Substitutions in a minibinder against a CDGSH zinc finger protein

A phenylalanine on one of the target's helices stood out in this site, with a tyrosine, a methionine and a glutamate from the binder gathered around it. The target was an iron-binding zinc finger CDGSH type domain-containing protein from ticks (Ixodoidea), possibly a single domain of it. All structures and binding effects described here were predicted by computation, not measured in a laboratory.

Target sequence: MFAVTNTALKTLKMRSLVRLQAVSCSTTAAPKEPVKKGQIAKRIPAFVKLEAGKTYSWCACGLSKKQPFCDGAHKGKEHGIGPVRFTVEESKKYLLCRCKQTNNRPFCDLTHVKTFIPEPVRGALKIKL

Starting binder: SSMRVIRAARRDADDYKRRIRRKLGGKAYLMEPYVDDMFNEIVDEVLAHDDEDNQEDILKEFRFMLKIFERLL

Backbone model:
Amino acid sequence: MFAVTNTALKTLKMRSLVRLQAVSCSTTAAPKEPVKKGQIAKRIPAFVKLEAGKTYSWCACGLSKKQPFCDGAHKGKEHGIGPVRFTVEESKKYLLCRCKQTNNRPFCDLTHVKTFIPEPVRGALKIKL
Amino acid sequence: SSMRVIRAARRDADDYKRRIRRKLGGKAYLMEPYVDDMFNEIVDEVLAHDDEDNQEDILKEFRFMLKIFERLL
């Protein structure tokens, strides 16, 4: 439950790679159960060009040395967090999550912004989700 | 160049800090260290890329992040 509010995204009316990704959107994959989240690797998304039809393997555990992509570091861990394999429909630049807290794996959904501000400080500043 | 983008980001962060000081008064000190953390992450990202288009995209995303912060306050 760490998504930036839809209202905040609408009122900003900004052109952003994150916003364009969110609008063009996740067509499928209804979330079933709460997804176990990895550790934060970096609090800024990765700016990467991806090729349509090519399969990529996104690091979900946060341990890869080749962020945002899997390098096998998840293996031998009992946390149950493995990579997310995915393709894209369009060859272009994407923002891939490196904070590992996104609710739209493997893409950035602005959850990383909240990771800069601890919960007690967000409460003191009356920042609502 | 990297330095041009970094200087622009620094100016944007300083401008944002001035705005939150006016809006929040004494509470602004709670937010400013996290603006600094965000700026430092942006600098690291700009320096990790040698492509000017990527550096400009990073700056645009930084500006968007600051606007999100401002709207949340």

The 73-residue binder met the target mainly through its second and third helices. Each trial applied one or more substitutions to the parent, meaning the best design up to that point.

Trial 1. D53S replaced a helix 3 aspartate that grazed target Lys93. With D53S in place, the binder was predicted to bind about as well as the parent, which was retained. Ser53 had no lasting contact, and the pose shifted: binder Glu45 gained a salt bridge to target Lys42, while binder Ile58 left target Phe47. The aspartate probably contributed little.

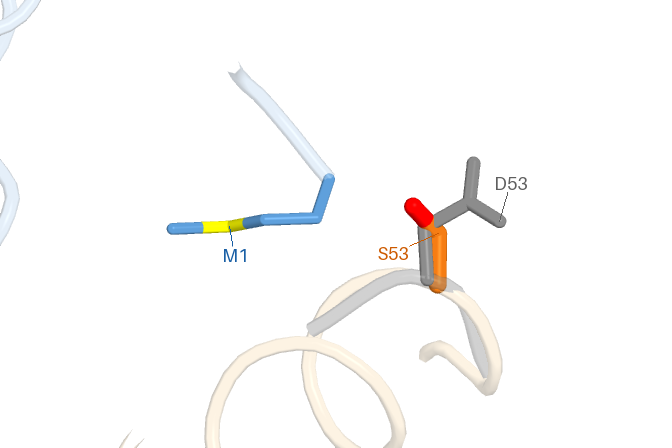
D53S near target Met1, with the old binder laid onto the new pose, the old side chain gray, the new one orange and the target residue blue. Each close-up shows one of several predicted models, with close polar atoms joined by dashes; only those that persist from model to model count as bonds in the text.

Trial 2. R71T shortened a helix 3 arginine that brushed target Thr11. The variant was modelled to be about as good a binder as the parent, and was set aside. Thr71 only skimmed target Thr5, suggesting a position at the rim of the interface.

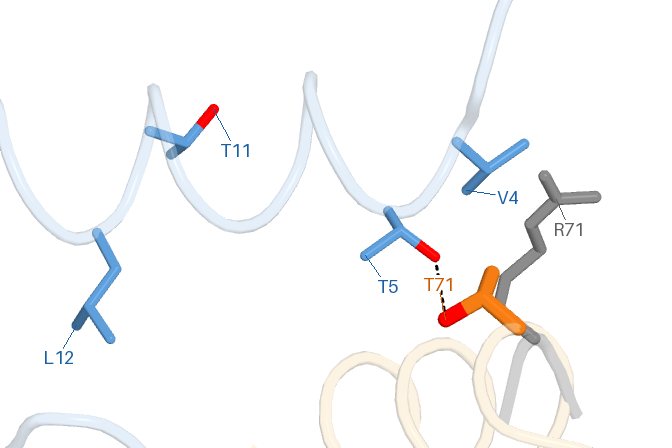
R71T with target Val4, Thr5, Thr11 and Leu12.

Trial 3. I42Y put tyrosine in place of a helix 2 isoleucine that scarcely reached target Ile44. Its predicted binding far outperformed the parent's, and it became the new parent. Tyr42 rested against target Ile44, and binder Asp37 and Glu41 both gained salt bridges to target Arg43. The longer aromatic side chain probably filled a gap and settled this part of the helix against the target loop.

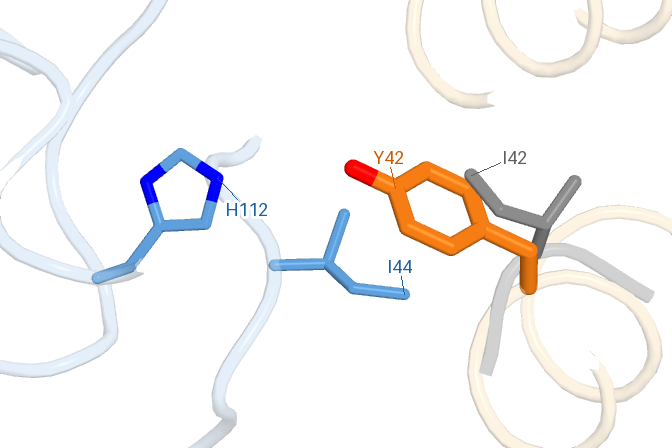
I42Y with target Ile44 and His112.

Trial 4. E45K and R71N came together. Binder Glu45, in helix 2, had lain against target Ile44 and formed a salt bridge with target Arg98; binder Arg71 had touched target Leu12, near the like charge of target Arg15. With both in place, the binder was predicted to bind far worse, and the parent stayed. No reliable pose emerged, so new contacts were unknown. Repulsion between Lys45 and target Arg98 was a plausible cause, though neither substitution was isolated.

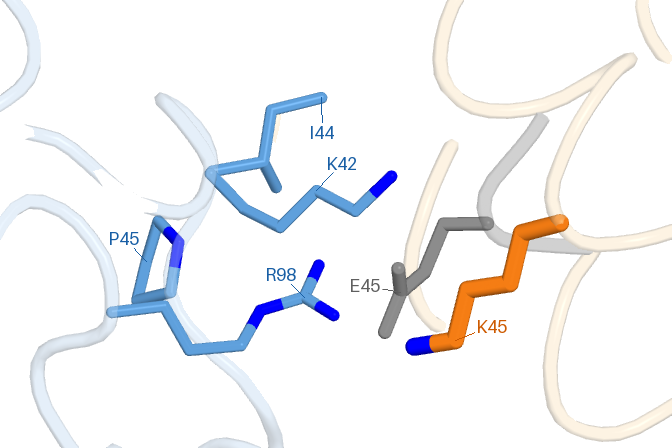
E45K with target Lys42, Ile44, Pro45 and Arg98.

Trial 5. E45W exchanged the same glutamate, the partner of target Ile44 and Arg98, for tryptophan. The variant was computed to be a worse binder than the parent and was dropped. Trp45 spread over target Ile44, Pro45, Ala46, Phe47 and Leu95, but the bridge to Arg98 vanished, as did that between binder Asp37 and target Arg43. Broader nonpolar contact apparently could not repay the lost charge pairing.

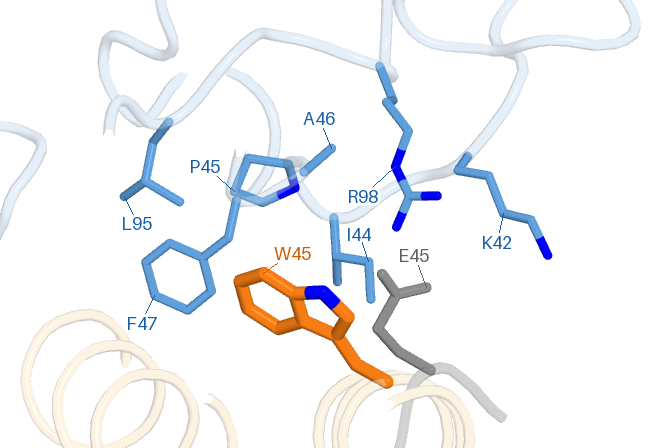
E45W with target Ile44, Pro45, Ala46, Phe47, Leu95 and Arg98.

Trial 6. D37E lengthened the helix 2 aspartate that paired with target Arg43. Its predicted binding paralleled that of the parent, which was kept. Glu37 made the same salt bridge, so the flexible arginine seemed able to meet an acid of either length.

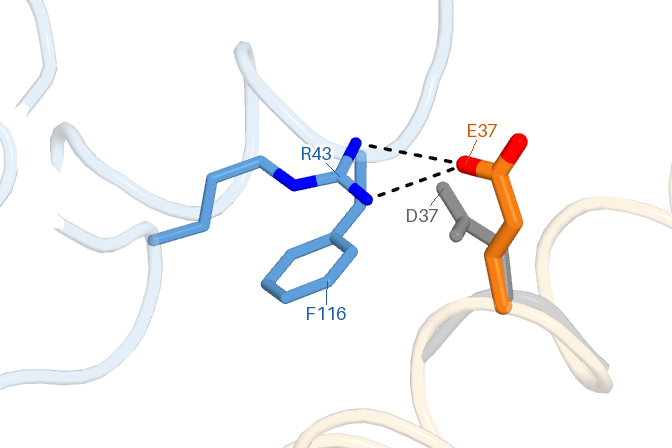
D37E with target Arg43 and Phe116.

Trial 7. K27W and E45D altered a loop lysine lightly touching target Ala124 and Leu125, and the glutamate beside target Ile44 and Arg98. With both in place, the binder was expected to bind far worse, and neither was kept. Asp45 still bridged to target Arg98, Trp27 found no stable partner, and binder Leu30 and Met31 lost their hold on target Leu125. The shorter acid may have pulled helix 2 out of position, but the tryptophan could also have been responsible.

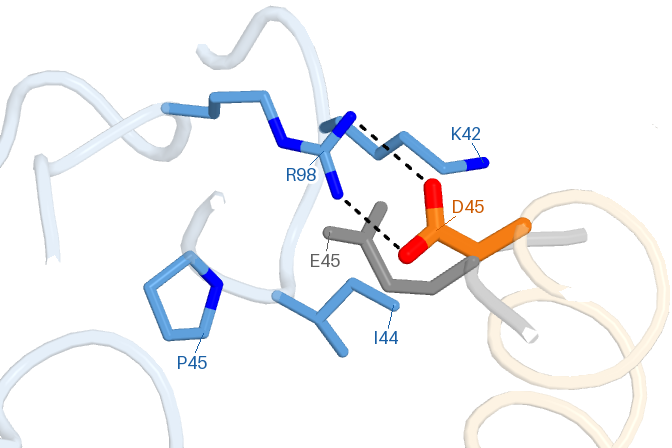
E45D with target Lys42, Ile44, Pro45 and Arg98.

Trial 8. M31L replaced a helix 2 methionine nestled against target Ile117 and Leu125. The variant was a worse binder than the parent in the prediction, so methionine stayed. Leu31 kept both partners, yet binder Phe64 lost target Ser16 and binder Leu73 lost target Leu125. The local contacts did not explain the result; perhaps branched leucine adapted less readily than flexible methionine.

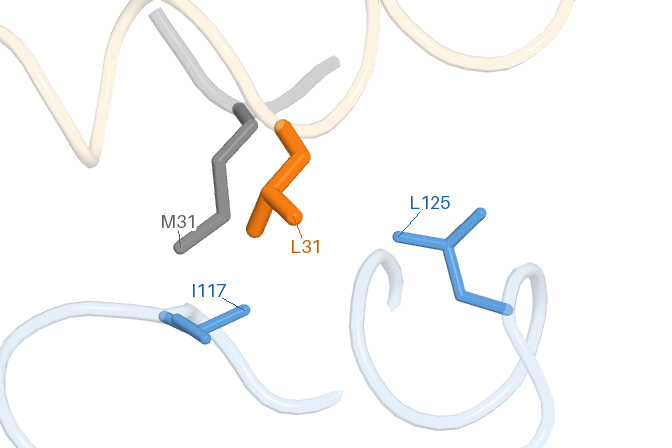
M31L with target Ile117 and Leu125.

Trial 9. R71A trimmed the arginine lying on target Leu12 and close to target Arg15. Its computed binding roughly matched that of the parent, which remained. Ala71 made no persistent contact. Either the position mattered little, or relief from charge repulsion offset the lost packing.

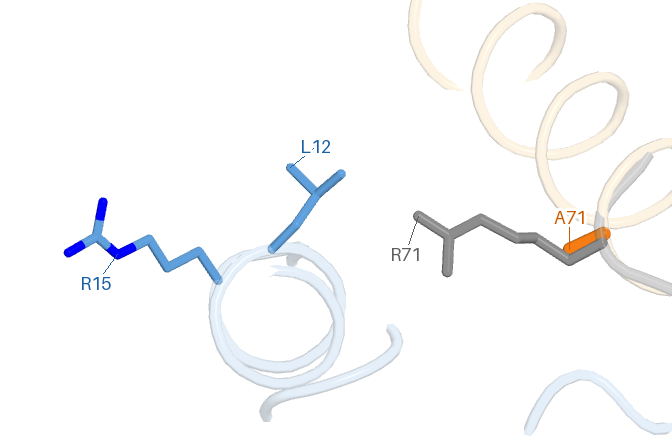
R71A with target Leu12 and Arg15.

Trial 10. I68V took one carbon from a helix 3 isoleucine seated against target Leu110 and Val113. With I68V in place, the binder was predicted to bind worse, and isoleucine was retained. Val68 only grazed target Leu12 and Val113, although binder Lys67 gained packing against that leucine. Valine was probably too short to fill this hydrophobic patch.

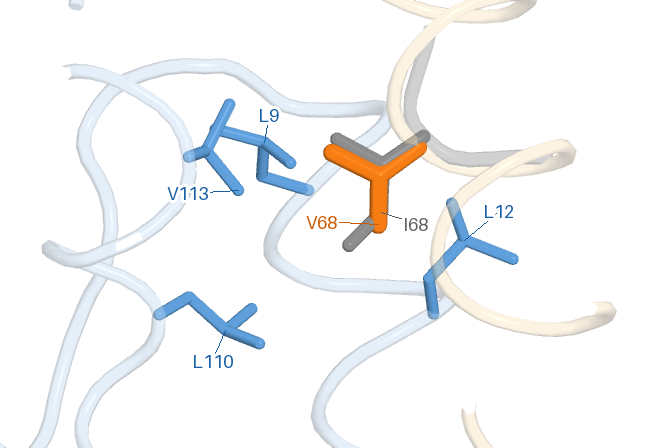
I68V with target Leu9, Leu12, Leu110 and Val113.

Trial 11. K67D and F69M changed helix 3, where the lysine had brushed target Leu12 and the phenylalanine had covered target Val113 and Ile117. The variant was modelled as a worse binder than the parent and was discarded. Asp67 formed a salt bridge with target Arg15 and Met69 kept the ring's partners, but binder Ile58 and Glu61 came away from target Phe47. That loss may have outweighed the new bridge, though it could not be assigned to either substitution.

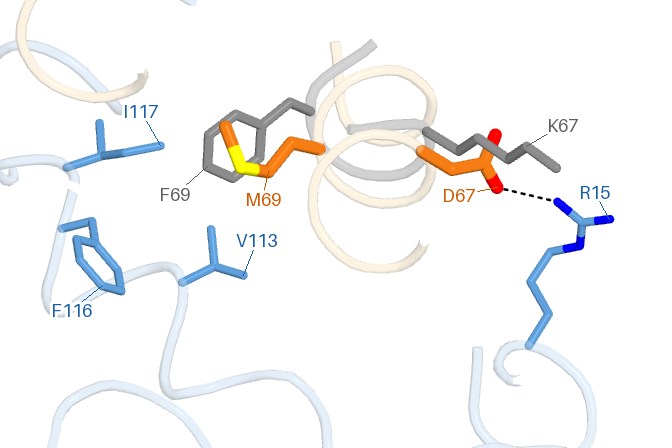
F69M and K67D with target Arg15, Val113, Phe116 and Ile117.

Trial 12. E45K and F64L replaced the glutamate contacting target Ile44 and Arg98, and a helix 3 phenylalanine contacting target Arg15, Ser16 and Leu110. Predicted binding fell far below that of the parent, which stood. Lys45 had no salt bridge and only faint contact with target Ile44 and Pro45, while Leu64 hardly reached target Leu95. The charge reversal, shared with trial 4, was the likelier cause, although it was not tested alone.

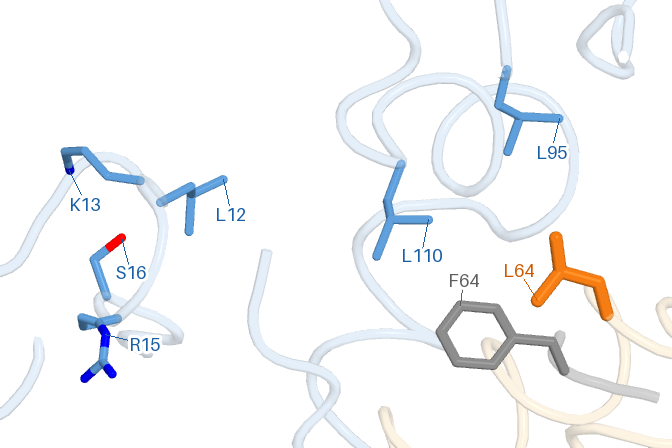
F64L with target Leu12, Arg15, Ser16, Leu95 and Leu110.

Trial 13. K27W and I58L changed the loop lysine skirting target Ala124 and Leu125, and a helix 3 isoleucine resting on target Phe47. With both in place, the binder was predicted to bind about the same, leaving the parent unchanged. Leu58 kept its partner, and Trp27 had none. In a shifted pose, binder Leu30 and Met31 left target Leu125, while binder Met65 and Leu72 reached target Ile44 and Lys114, respectively, perhaps in compensation. Tolerance of K27W here pointed toward E45D as the problem in trial 7.

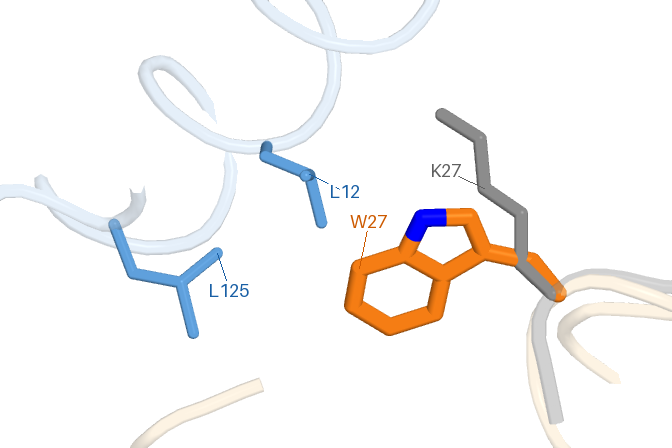
K27W with target Leu12 and Leu125, the old binder laid onto the new pose.

Trial 14. Y42F removed the hydroxyl from the tyrosine lying against target Ile44. The variant was computed to be a worse binder than the parent, so tyrosine stayed. Phe42 still met target Ile44, but binder Asp37 lost its bridge to target Arg43. The hydroxyl may have helped orient the ring and its helix, possibly through nearby target His112.

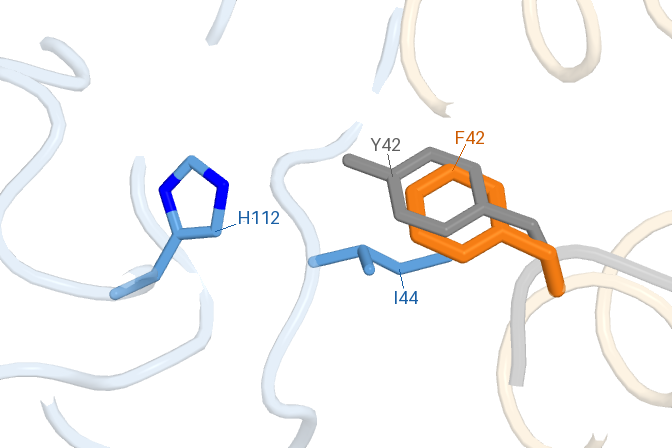
Y42F with target Ile44 and His112.

Trial 15. E45W and E61W put tryptophans in place of the glutamate at target Ile44 and Arg98, and a helix 3 glutamate at target Phe47. Modelled binding greatly underperformed the parent's, and the pair was dropped. The pose moved, with Trp45 on target Ile44 and Phe47 and Trp61 on target Leu95. The bridge to target Arg98 disappeared, along with that from binder Asp37 to target Arg43. Added bulk and lost negative charge probably both suited this basic surface poorly.

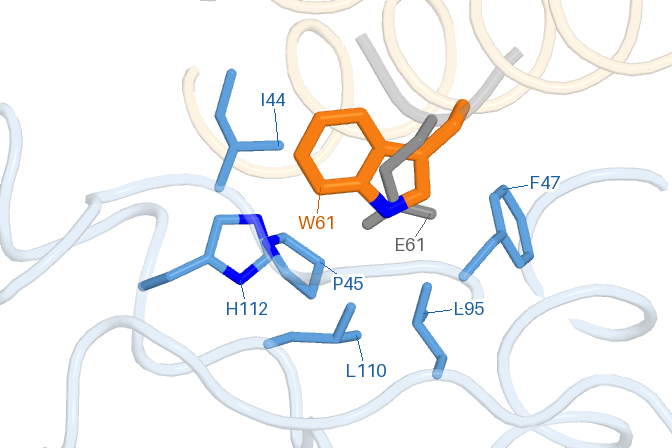
E61W with target Ile44, Pro45, Phe47, Leu95, Leu110 and His112.

Trial 16. N54I and F64L replaced a helix 3 asparagine hydrogen-bonded to target Lys93, and the phenylalanine against target Arg15, Ser16 and Leu110. With both in place, the binder was predicted to bind better, and it became the parent. Ile54 leaned on target Lys49, and Leu64 fitted among target Leu12, Met14 and Leu110. Binder Tyr42 gained a hydrogen bond to target His112, binder Asp51 a salt bridge to target Lys49, and binder Glu45 contact with target Phe47. Helix 3 probably found a better hydrophobic fit, with the credit belonging to the pair.

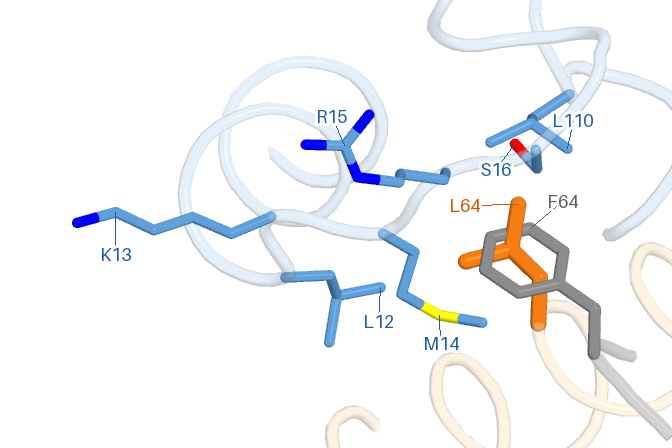
F64L with target Leu12, Met14, Arg15, Ser16 and Leu110.

Trial 17. K67V replaced a lysine that now lay along target Met14. The variant was expected to be about as good a binder as the parent and was not carried forward. Val67 had no regular contact, and binder Ile54 and Asp57 lost packing against target Lys49 and Lys93, respectively. These contacts seemed to carry little weight.

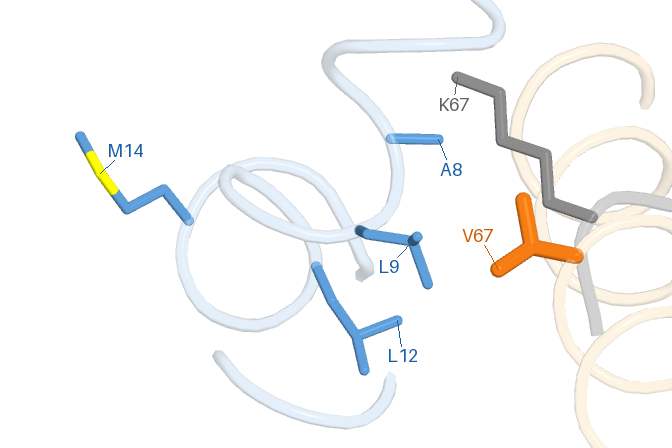
K67V with target Ala8, Leu9, Leu12 and Met14.

Trial 18. Y34V shrank a helix 2 tyrosine that spanned target Phe116, Pro118 and Val121. Its predicted binding outperformed the parent's, and the substitution was kept. Val34 touched only target Phe116. Binder Leu24, Glu41 and Ile54 gained packing against target Leu125, Ile44 and Phe47, respectively, while binder Met31 left target Ile117 and binder Glu61 lost a hydrogen bond to the backbone of target Leu17. The smaller side chain may have let the binder settle more favorably elsewhere.

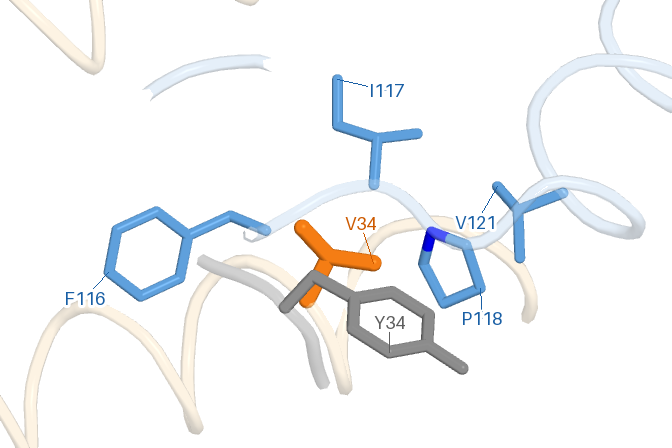
Y34V with target Phe116, Ile117, Pro118 and Val121.

The best design overall carried Y34V, I42Y, N54I and F64L. It was predicted to bind far better than the starting design, and its interface was modelled with confidence.

Final binder: SSMRVIRAARRDADDYKRRIRRKLGGKAYLMEPVVDDMFNEYVDEVLAHDDEDIQEDILKEFRLMLKIFERLL

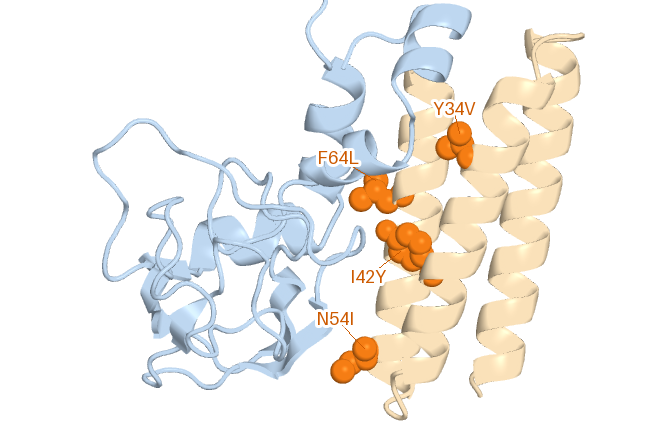
The whole final complex, with the target pale blue, the binder pale orange and the side chains that differ from the start as orange spheres.

Along binder helix 2, the predictions favored acids facing the target's arginines: aspartate or glutamate at 37 for Arg43, joined there by binder Glu41, and glutamate at 45 for Arg98. They preferred tyrosine at 42, with its ring on target Ile44 and its hydroxyl available to target His112. Compact valine suited position 34 beside target Phe116, and methionine suited position 31 beside target Leu125.

Along helix 3, they favored well-fitted aliphatic side chains: isoleucine at 68 against target Leu110 and Val113, and, as a pair, isoleucine at 54 by target Phe47 with leucine at 64 by target Leu12 and Leu110. Binder positions 53, 67 and 71 tolerated the single substitutions tried.

The predictions disfavored every variant that replaced binder Glu45, as well as shortening Ile68, putting leucine at 31, removing the Tyr42 hydroxyl and combining K67D with F69M. Overall, they favored preserved charge pairs and side chains sized to their sites over contact for its own sake.